Interviewer: The target is a TF-B3 domain-containing protein from Saliceae, possibly a single domain of it: MEIELVNKKLTTTDIESRLSYPTGNLWPFQMVQGENAISLAARDPTGRVWEFKLYTRTHGRYNKPVFGGGWLKYVREKGLTVNDSIILTMVADAENGVSYNIRVEPNTELAI

The starting design is a 64-residue minibinder: NNAENMTPREKRALDRLLRRILRAKQEYERRRREGESDEAIDEALARLIAAFQRWYRELARALQ

The two are predicted to dock like this:
Amino acid sequence: MEIELVNKKLTTTDIESRLSYPTGNLWPFQMVQGENAISLAARDPTGRVWEFKLYTRTHGRYNKPVFGGGWLKYVREKGLTVNDSIILTMVADAENGVSYNIRVEPNTELAI
Amino acid sequence: NNAENMTPREKRALDRLLRRILRAKQEYERRRREGESDEAIDEALARLIAAFQRWYRELARALQ
Repeated sequence: MEIELVNKKLTTTDIESRLSYPTGNLWPFQMVQGENAISLAARDPTGRVWEFKLYTRTHGRYNKPVFGGGWLKYVREKGLTVNDSIILTMVADAENGVSYNIRVEPNTELAI
Repeated sequence: NNAENMTPREKRALDRLLRRILRAKQEYERRRREGESDEAIDEALARLIAAFQRWYRELARALQ
């Protein structure tokens, strides 16, 4: 079973600071104990694993969930720009449990 | 117990729980999209969270 957690067109803030995460897709992470920062390892299409942190704290600096940790490294190394899209999925199956995939969809609106 | 893969029966049970997660997710998303009351949306979210937590616990037990 593959579930889309993020499918968004990147903004300037996403590129320069941290990825805004959709609050409607926090439900898989309600079981995480301890802090409101969740470690998430996502595999890209080349097989490389990227380490991210999902910050779910409400109020103060983080009113909405954000994706950080290795996010800006990912942005730089993939050469992401405004209006590129990010697709993050969760794969859940009985044999392998939970895993995550991340990929880029280049901005096709400008490339045409 | 041993490190072998889960039984076909256990796999079928886990697959049923995955389908329940999908249905609960679809209902949660439908209620949000259609602008239902906050109470109705929160009810669907609670059912989705519970379905996912159950699947995750049963998976951990099956993979012992």

Where do they meet?

Designer: The binder's two helices lie across target strand residues M1, I3, M90, A92 and V98, and reach two target loops, one around W27 and one around A94. Every structure and change in binding described here is computed, not measured. Each candidate is built on the template, meaning the best design so far.

Interviewer: Does W55→F/L59→H in the binder weaken or strengthen binding?

Designer: It strengthens predicted binding greatly, and this candidate becomes the template. Both positions are on helix 2. L59 only rests against target A94, whereas histidine hydrogen-bonds to the backbone of target A94, E95 and G97. The smaller ring at 55 keeps target G97 and V98 but gives up A92 and D93. Satisfying that backbone plausibly helps, though the two mutations' effects aren't separated.

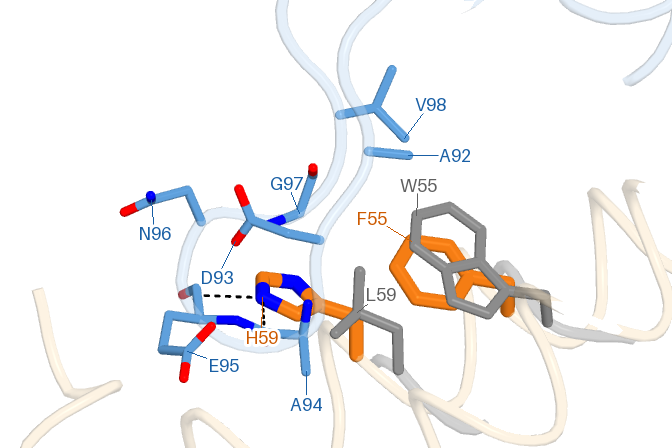
W55→F/L59→H beside target A92 to V98, with old side chains gray, new ones orange and target residues blue. Each close-up shows one of several predicted models, with close polar atoms joined by dashes; only those that persist from model to model count as bonds in the text.

Interviewer: Compared with the template, does F52→H/H59→Y improve binding?

Designer: No, predicted binding declines sharply. On helix 2, H52 keeps target W27, P28 and M90 but loses M31 and V98. Y59 still bonds to the backbone of target E95 and G97, though not A94. One possible cost is putting a polar ring into a greasy patch at 52.

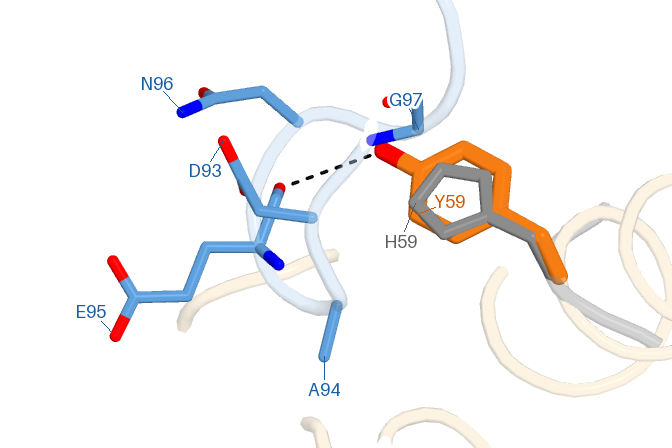
H59→Y beside target D93 to G97.

Interviewer: Does K25→H favour binding or disfavour it?

Designer: It favours binding in the prediction, and is carried forward. This helix 1 position touches target I3 and W27 before and after, and a compact, mostly neutral ring may suit them better than a charged lysine. Binder Y28 also gains a hydrogen bond to the backbone of target G24.

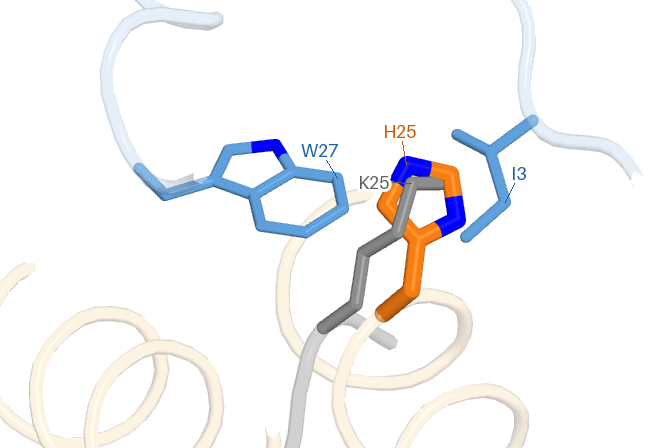
K25→H with target I3 and W27.

Interviewer: Is binding weaker or stronger with K11→R?

Designer: Neither; it's predicted to hold steady. Lysine on helix 1 grazes target A94, and arginine, with the same charge, only brushes A94 and E95. The template keeps lysine.

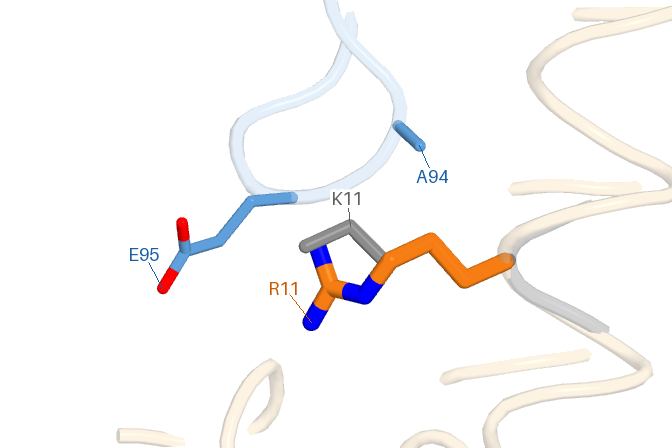
K11→R near target A94 and E95.

Interviewer: Does E4→R/Y28→F/E29→R/F52→R improve on the template?

Designer: No, computed binding falls steeply, and no reliable placement emerges, so the new contacts are unknown. In the template, loop residue E4 has no lasting contact and E29 on helix 1 skims target N25. F28 lacks the hydroxyl for bonding to target G24, and R52 would bring charge into a hydrophobic patch. Either could hurt.

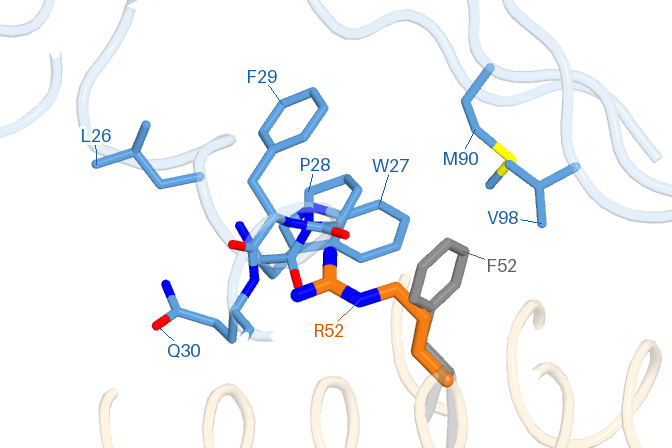
F52→R, laid onto the template's pose, with target W27, P28, M90 and V98.

Interviewer: Is K11→N favourable or unfavourable?

Designer: Neither, the prediction suggests. Asparagine stays at the fringe of target A94 and E95, so the lysine's charge seems to matter little.

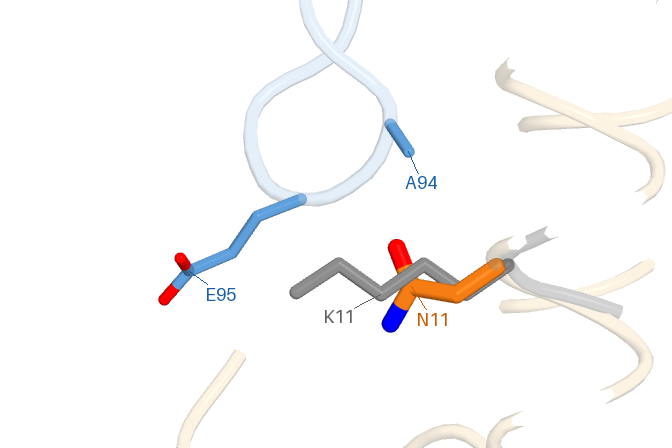
K11→N near target A94 and E95.

Interviewer: Does E4→K/L18→V weaken or strengthen binding?

Designer: Modelled binding is steady. Position 4 finds no regular partner with either charge. On helix 1, valine meets target M1, A92 and D93 just as leucine does, while binder F55 picks up the latter two, perhaps offsetting the shorter side chain.

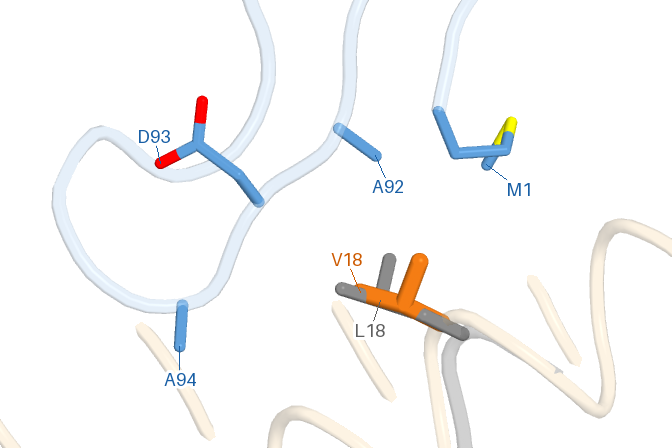
L18→V with target M1, A92, D93 and A94.

Interviewer: Does the K11→Y candidate bind better than the template?

Designer: No, they're predicted to be on a par. Tyrosine settles against target A94 and E95, where lysine hardly makes contact, but touching more of this loop brings no evident benefit.

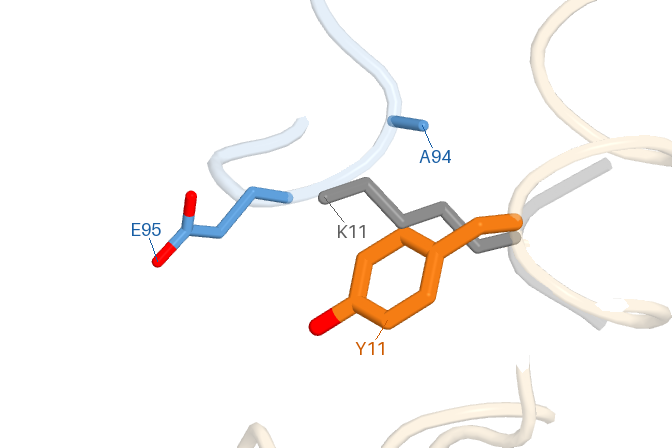
K11→Y beside target A94 and E95.

Interviewer: Does L18→I favour binding or disfavour it?

Designer: Neither, as computed. Isoleucine keeps leucine's contacts with target M1, A92 and D93, so this spot appears indifferent to how the side chain branches.

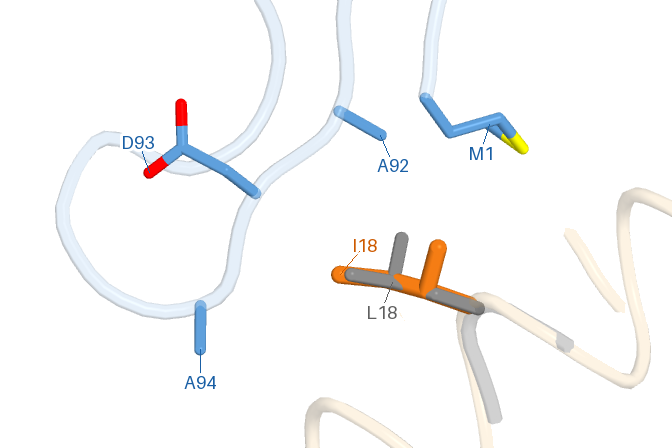
L18→I with target M1, A92, D93 and A94.

Interviewer: What about L22→I/H25→F/L48→Y/F52→W, weaker or stronger?

Designer: Much weaker in the prediction, with no trustworthy arrangement of the complex. In the template, L22 on helix 1 grazes target M1, while H25, F52 and helix 2's L48 all lean on target W27. Enlarging those three together may crowd the tryptophan, but no contacts are available to confirm it.

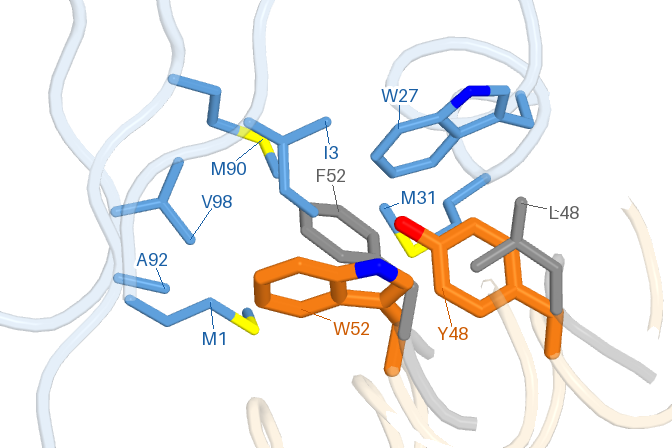
F52→W/L48→Y with target W27, M31, M90 and V98.

Interviewer: Against the template, is binding improved by M6→I/I49→S/Q53→H/Y56→K?

Designer: Yes, predicted binding improves, and all four mutations enter the template. On helix 2, Q53 only skims target Q30 and M31, whereas histidine rests on Q30 and hydrogen-bonds to the backbone of target W27. K56 reaches target V98, where tyrosine had no stable partner. S49 largely gives up isoleucine's hold on target W27 and Q30, and loop position 6 stays on target A94. The new bond is an attractive explanation, but no mutation is tested alone.

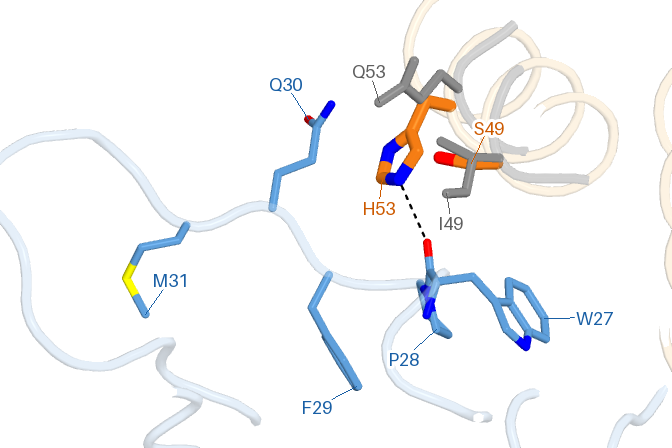
Q53→H/I49→S beside target W27 to M31.

Interviewer: Does L48→A/H59→F work for binding or against it?

Designer: Against it, according to the prediction. Phenylalanine covers target A94 through G97 but cannot make histidine's hydrogen bonds. Alanine still touches target W27, with less surface to offer, and binder Y28 loses its bond to target G24. Any of these losses could contribute.

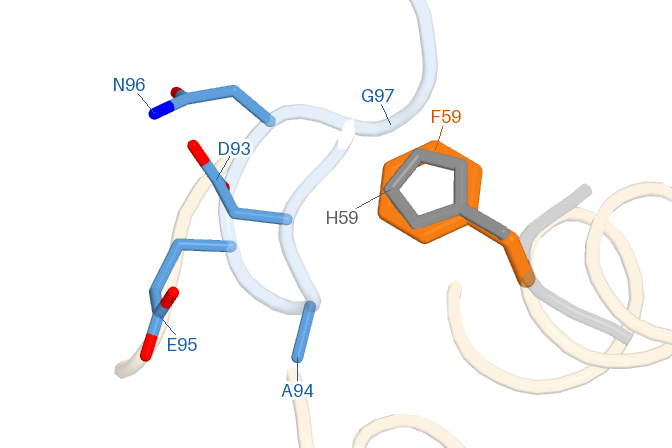
H59→F beside target D93 to G97.

Interviewer: Does I6→V/I21→V/L48→V/F52→Y weaken or strengthen binding?

Designer: It weakens modelled binding greatly. Position 6 shifts from target A94 to E95, V21 on helix 1 adds target W27 to M1, and positions 48 and 52 keep their partners. Binder Y28 loses its backbone bond, but the contacts don't explain so large a drop. A buried hydroxyl at 52 or looser packing by the valines might.

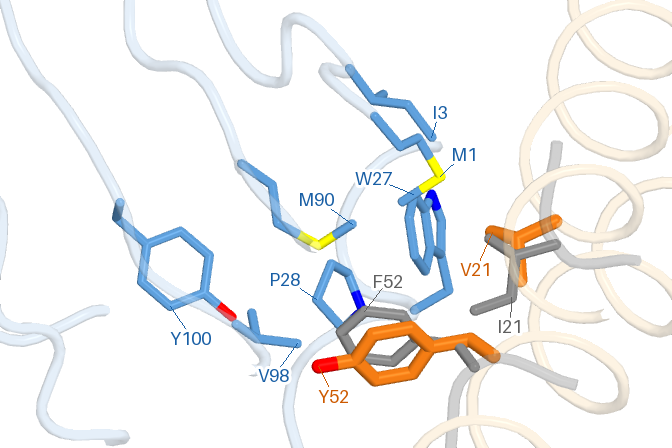
F52→Y/I21→V with target M1, W27, P28, M90 and V98.

Interviewer: Is L18→Y an improvement over the template?

Designer: No, expected binding is comparable. Tyrosine keeps target A92, trades D93 for V91 and bonds to the backbone of target M1. Meanwhile binder H53 loses its grip on target W27 and Q30, so gains and losses may cancel.

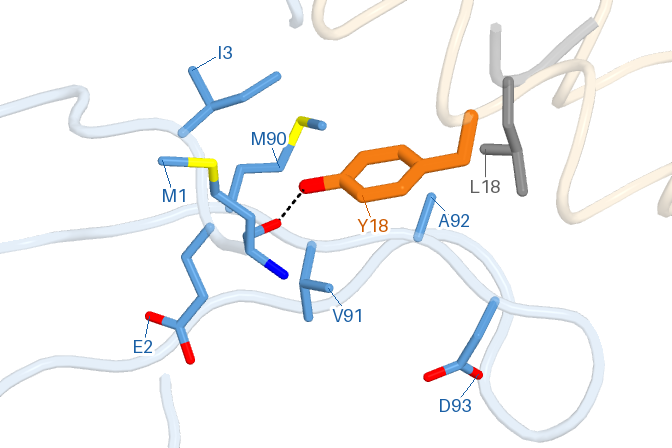
L18→Y with target M1, V91, A92 and D93.

Interviewer: Does K56→E favour or disfavour binding?

Designer: Neither, it seems from the prediction. Lysine lies against target V98, while glutamate only brushes P28 and V98. Neither that packing nor the positive charge looks essential.

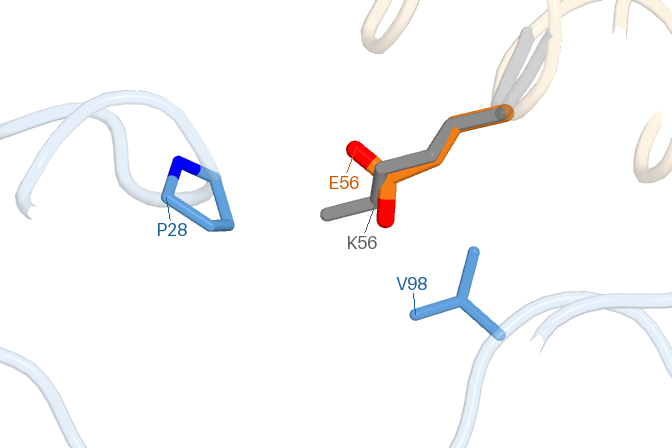
K56→E near target P28 and V98.

Interviewer: Is binding stronger or weaker with K11→L/L22→M/L48→G/F52→S?

Designer: Far weaker, as computed. S52 keeps target W27 but loses P28, M90 and V98, and G48 scarcely reaches that tryptophan. Binder Y28 and H53 lose their backbone bonds too. L11 adds target A94 and M22 settles on target M1 and I3, but these peripheral gains apparently cannot replace a hollowed centre.

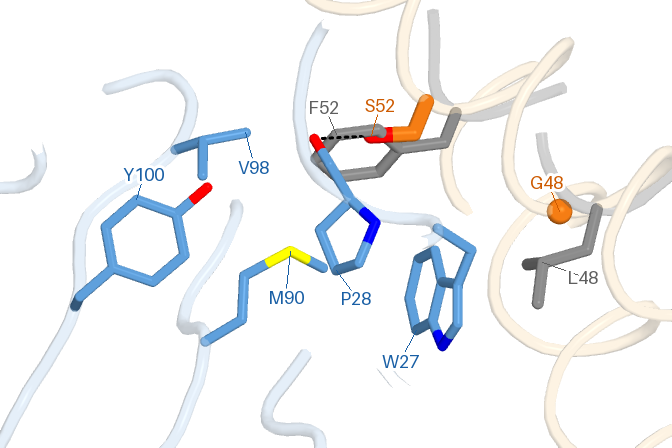
F52→S/L48→G with target W27, P28, M90, V98 and Y100.

Interviewer: Does D15→E/Y28→W/R32→K/H59→Y bind better than the template?

Designer: No, predicted binding is level. On helix 1, position 15 still grazes target A94, and position 32 loses its faint touch on target G24 and N25. W28 exchanges the hydrogen bond for packing against target G24 and W27. Y59 retains a backbone bond only to target E95, but spreads over A94 through G97, which may compensate.

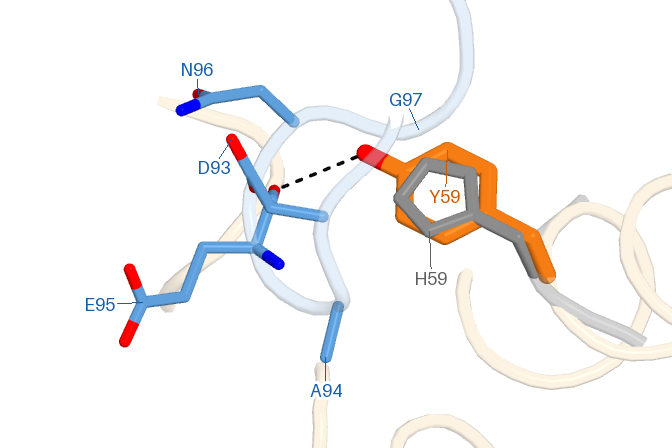
H59→Y with target A94, E95, N96 and G97.

Interviewer: Does I21→V/S49→T/H53→Q/H59→Y help or hinder binding?

Designer: Neither, in the model. V21 stays on target M1 and T49 remains at the edge of target W27. Q53 keeps target Q30 but loses the backbone bond, while binder K56 gains one to target P28. Y59 bonds to the backbone of target E95 and G97. Since Y59 and V21 are tolerated here, suspicion for the earlier declines shifts toward the mutations that accompany them there.

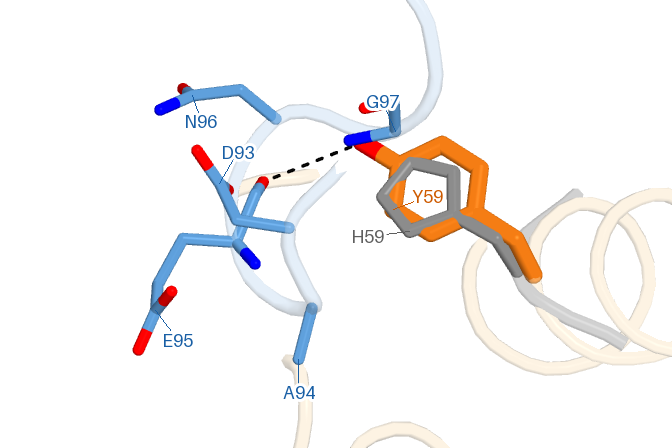
H59→Y alongside target D93 to G97.

Interviewer: Does F52→V weaken or strengthen binding?

Designer: Neither; computed binding holds. Valine keeps target W27 and P28 while losing M90 and V98, so the ring and its longer reach appear dispensable. Binder H53 loses its backbone bond and K56 gains one to target P28. My inference is that 52 needs a nonpolar side chain that fits, more than an aromatic one.

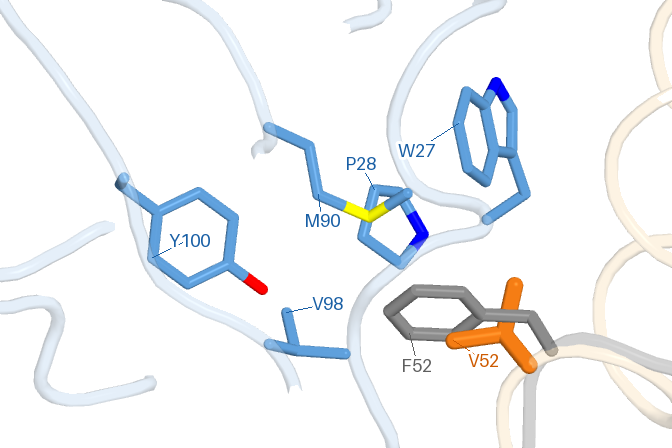
F52→V with target W27, P28, M90, V98 and Y100.

Interviewer: Which design comes out best overall?

Designer: The template carrying M6→I/K25→H/I49→S/Q53→H/W55→F/Y56→K/L59→H. It is predicted to bind far better than the start, with a confidently modelled interface. Its sequence is: NNAENITPREKRALDRLLRRILRAHQEYERRRREGESDEAIDEALARLSAAFHRFKREHARALQ

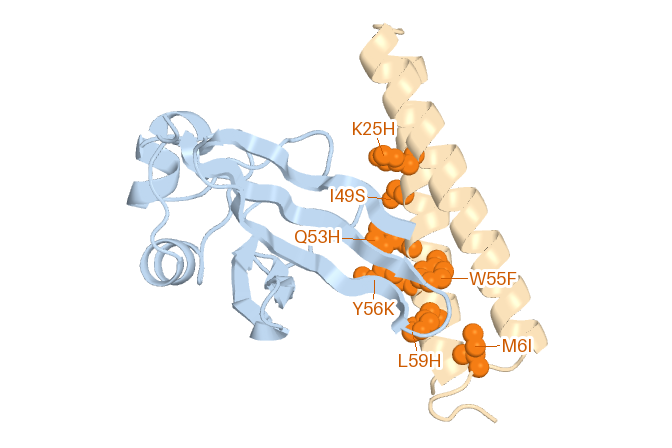
The whole final complex, with the target pale blue, the binder pale orange and side chains that differ from the start as orange spheres.

Interviewer: So what does this target want from a binder?

Designer: The predictions favour snug nonpolar packing around target W27, with hydrogen bonds to the target's backbone. Binder L48 and F52 supply the packing, and valine also serves at 52. Beside them, histidine is preferred to lysine at 25, the only gain traced to a single mutation.

At target A94 through V98, they favour binder F55 together with a ring at 59 that can donate a hydrogen bond: histidine, or apparently tyrosine. Binder Y28 and H53 add backbone bonds, though each can be traded for other contacts. Position 18 accepts several hydrophobic shapes, and charge at 4, 11 or 56 seems to matter little.

They argue against polar, charged or oversized side chains at 52, and against shrinking or enlarging L48. Every candidate with such a change has lower predicted binding, although each carries other mutations that may share the blame.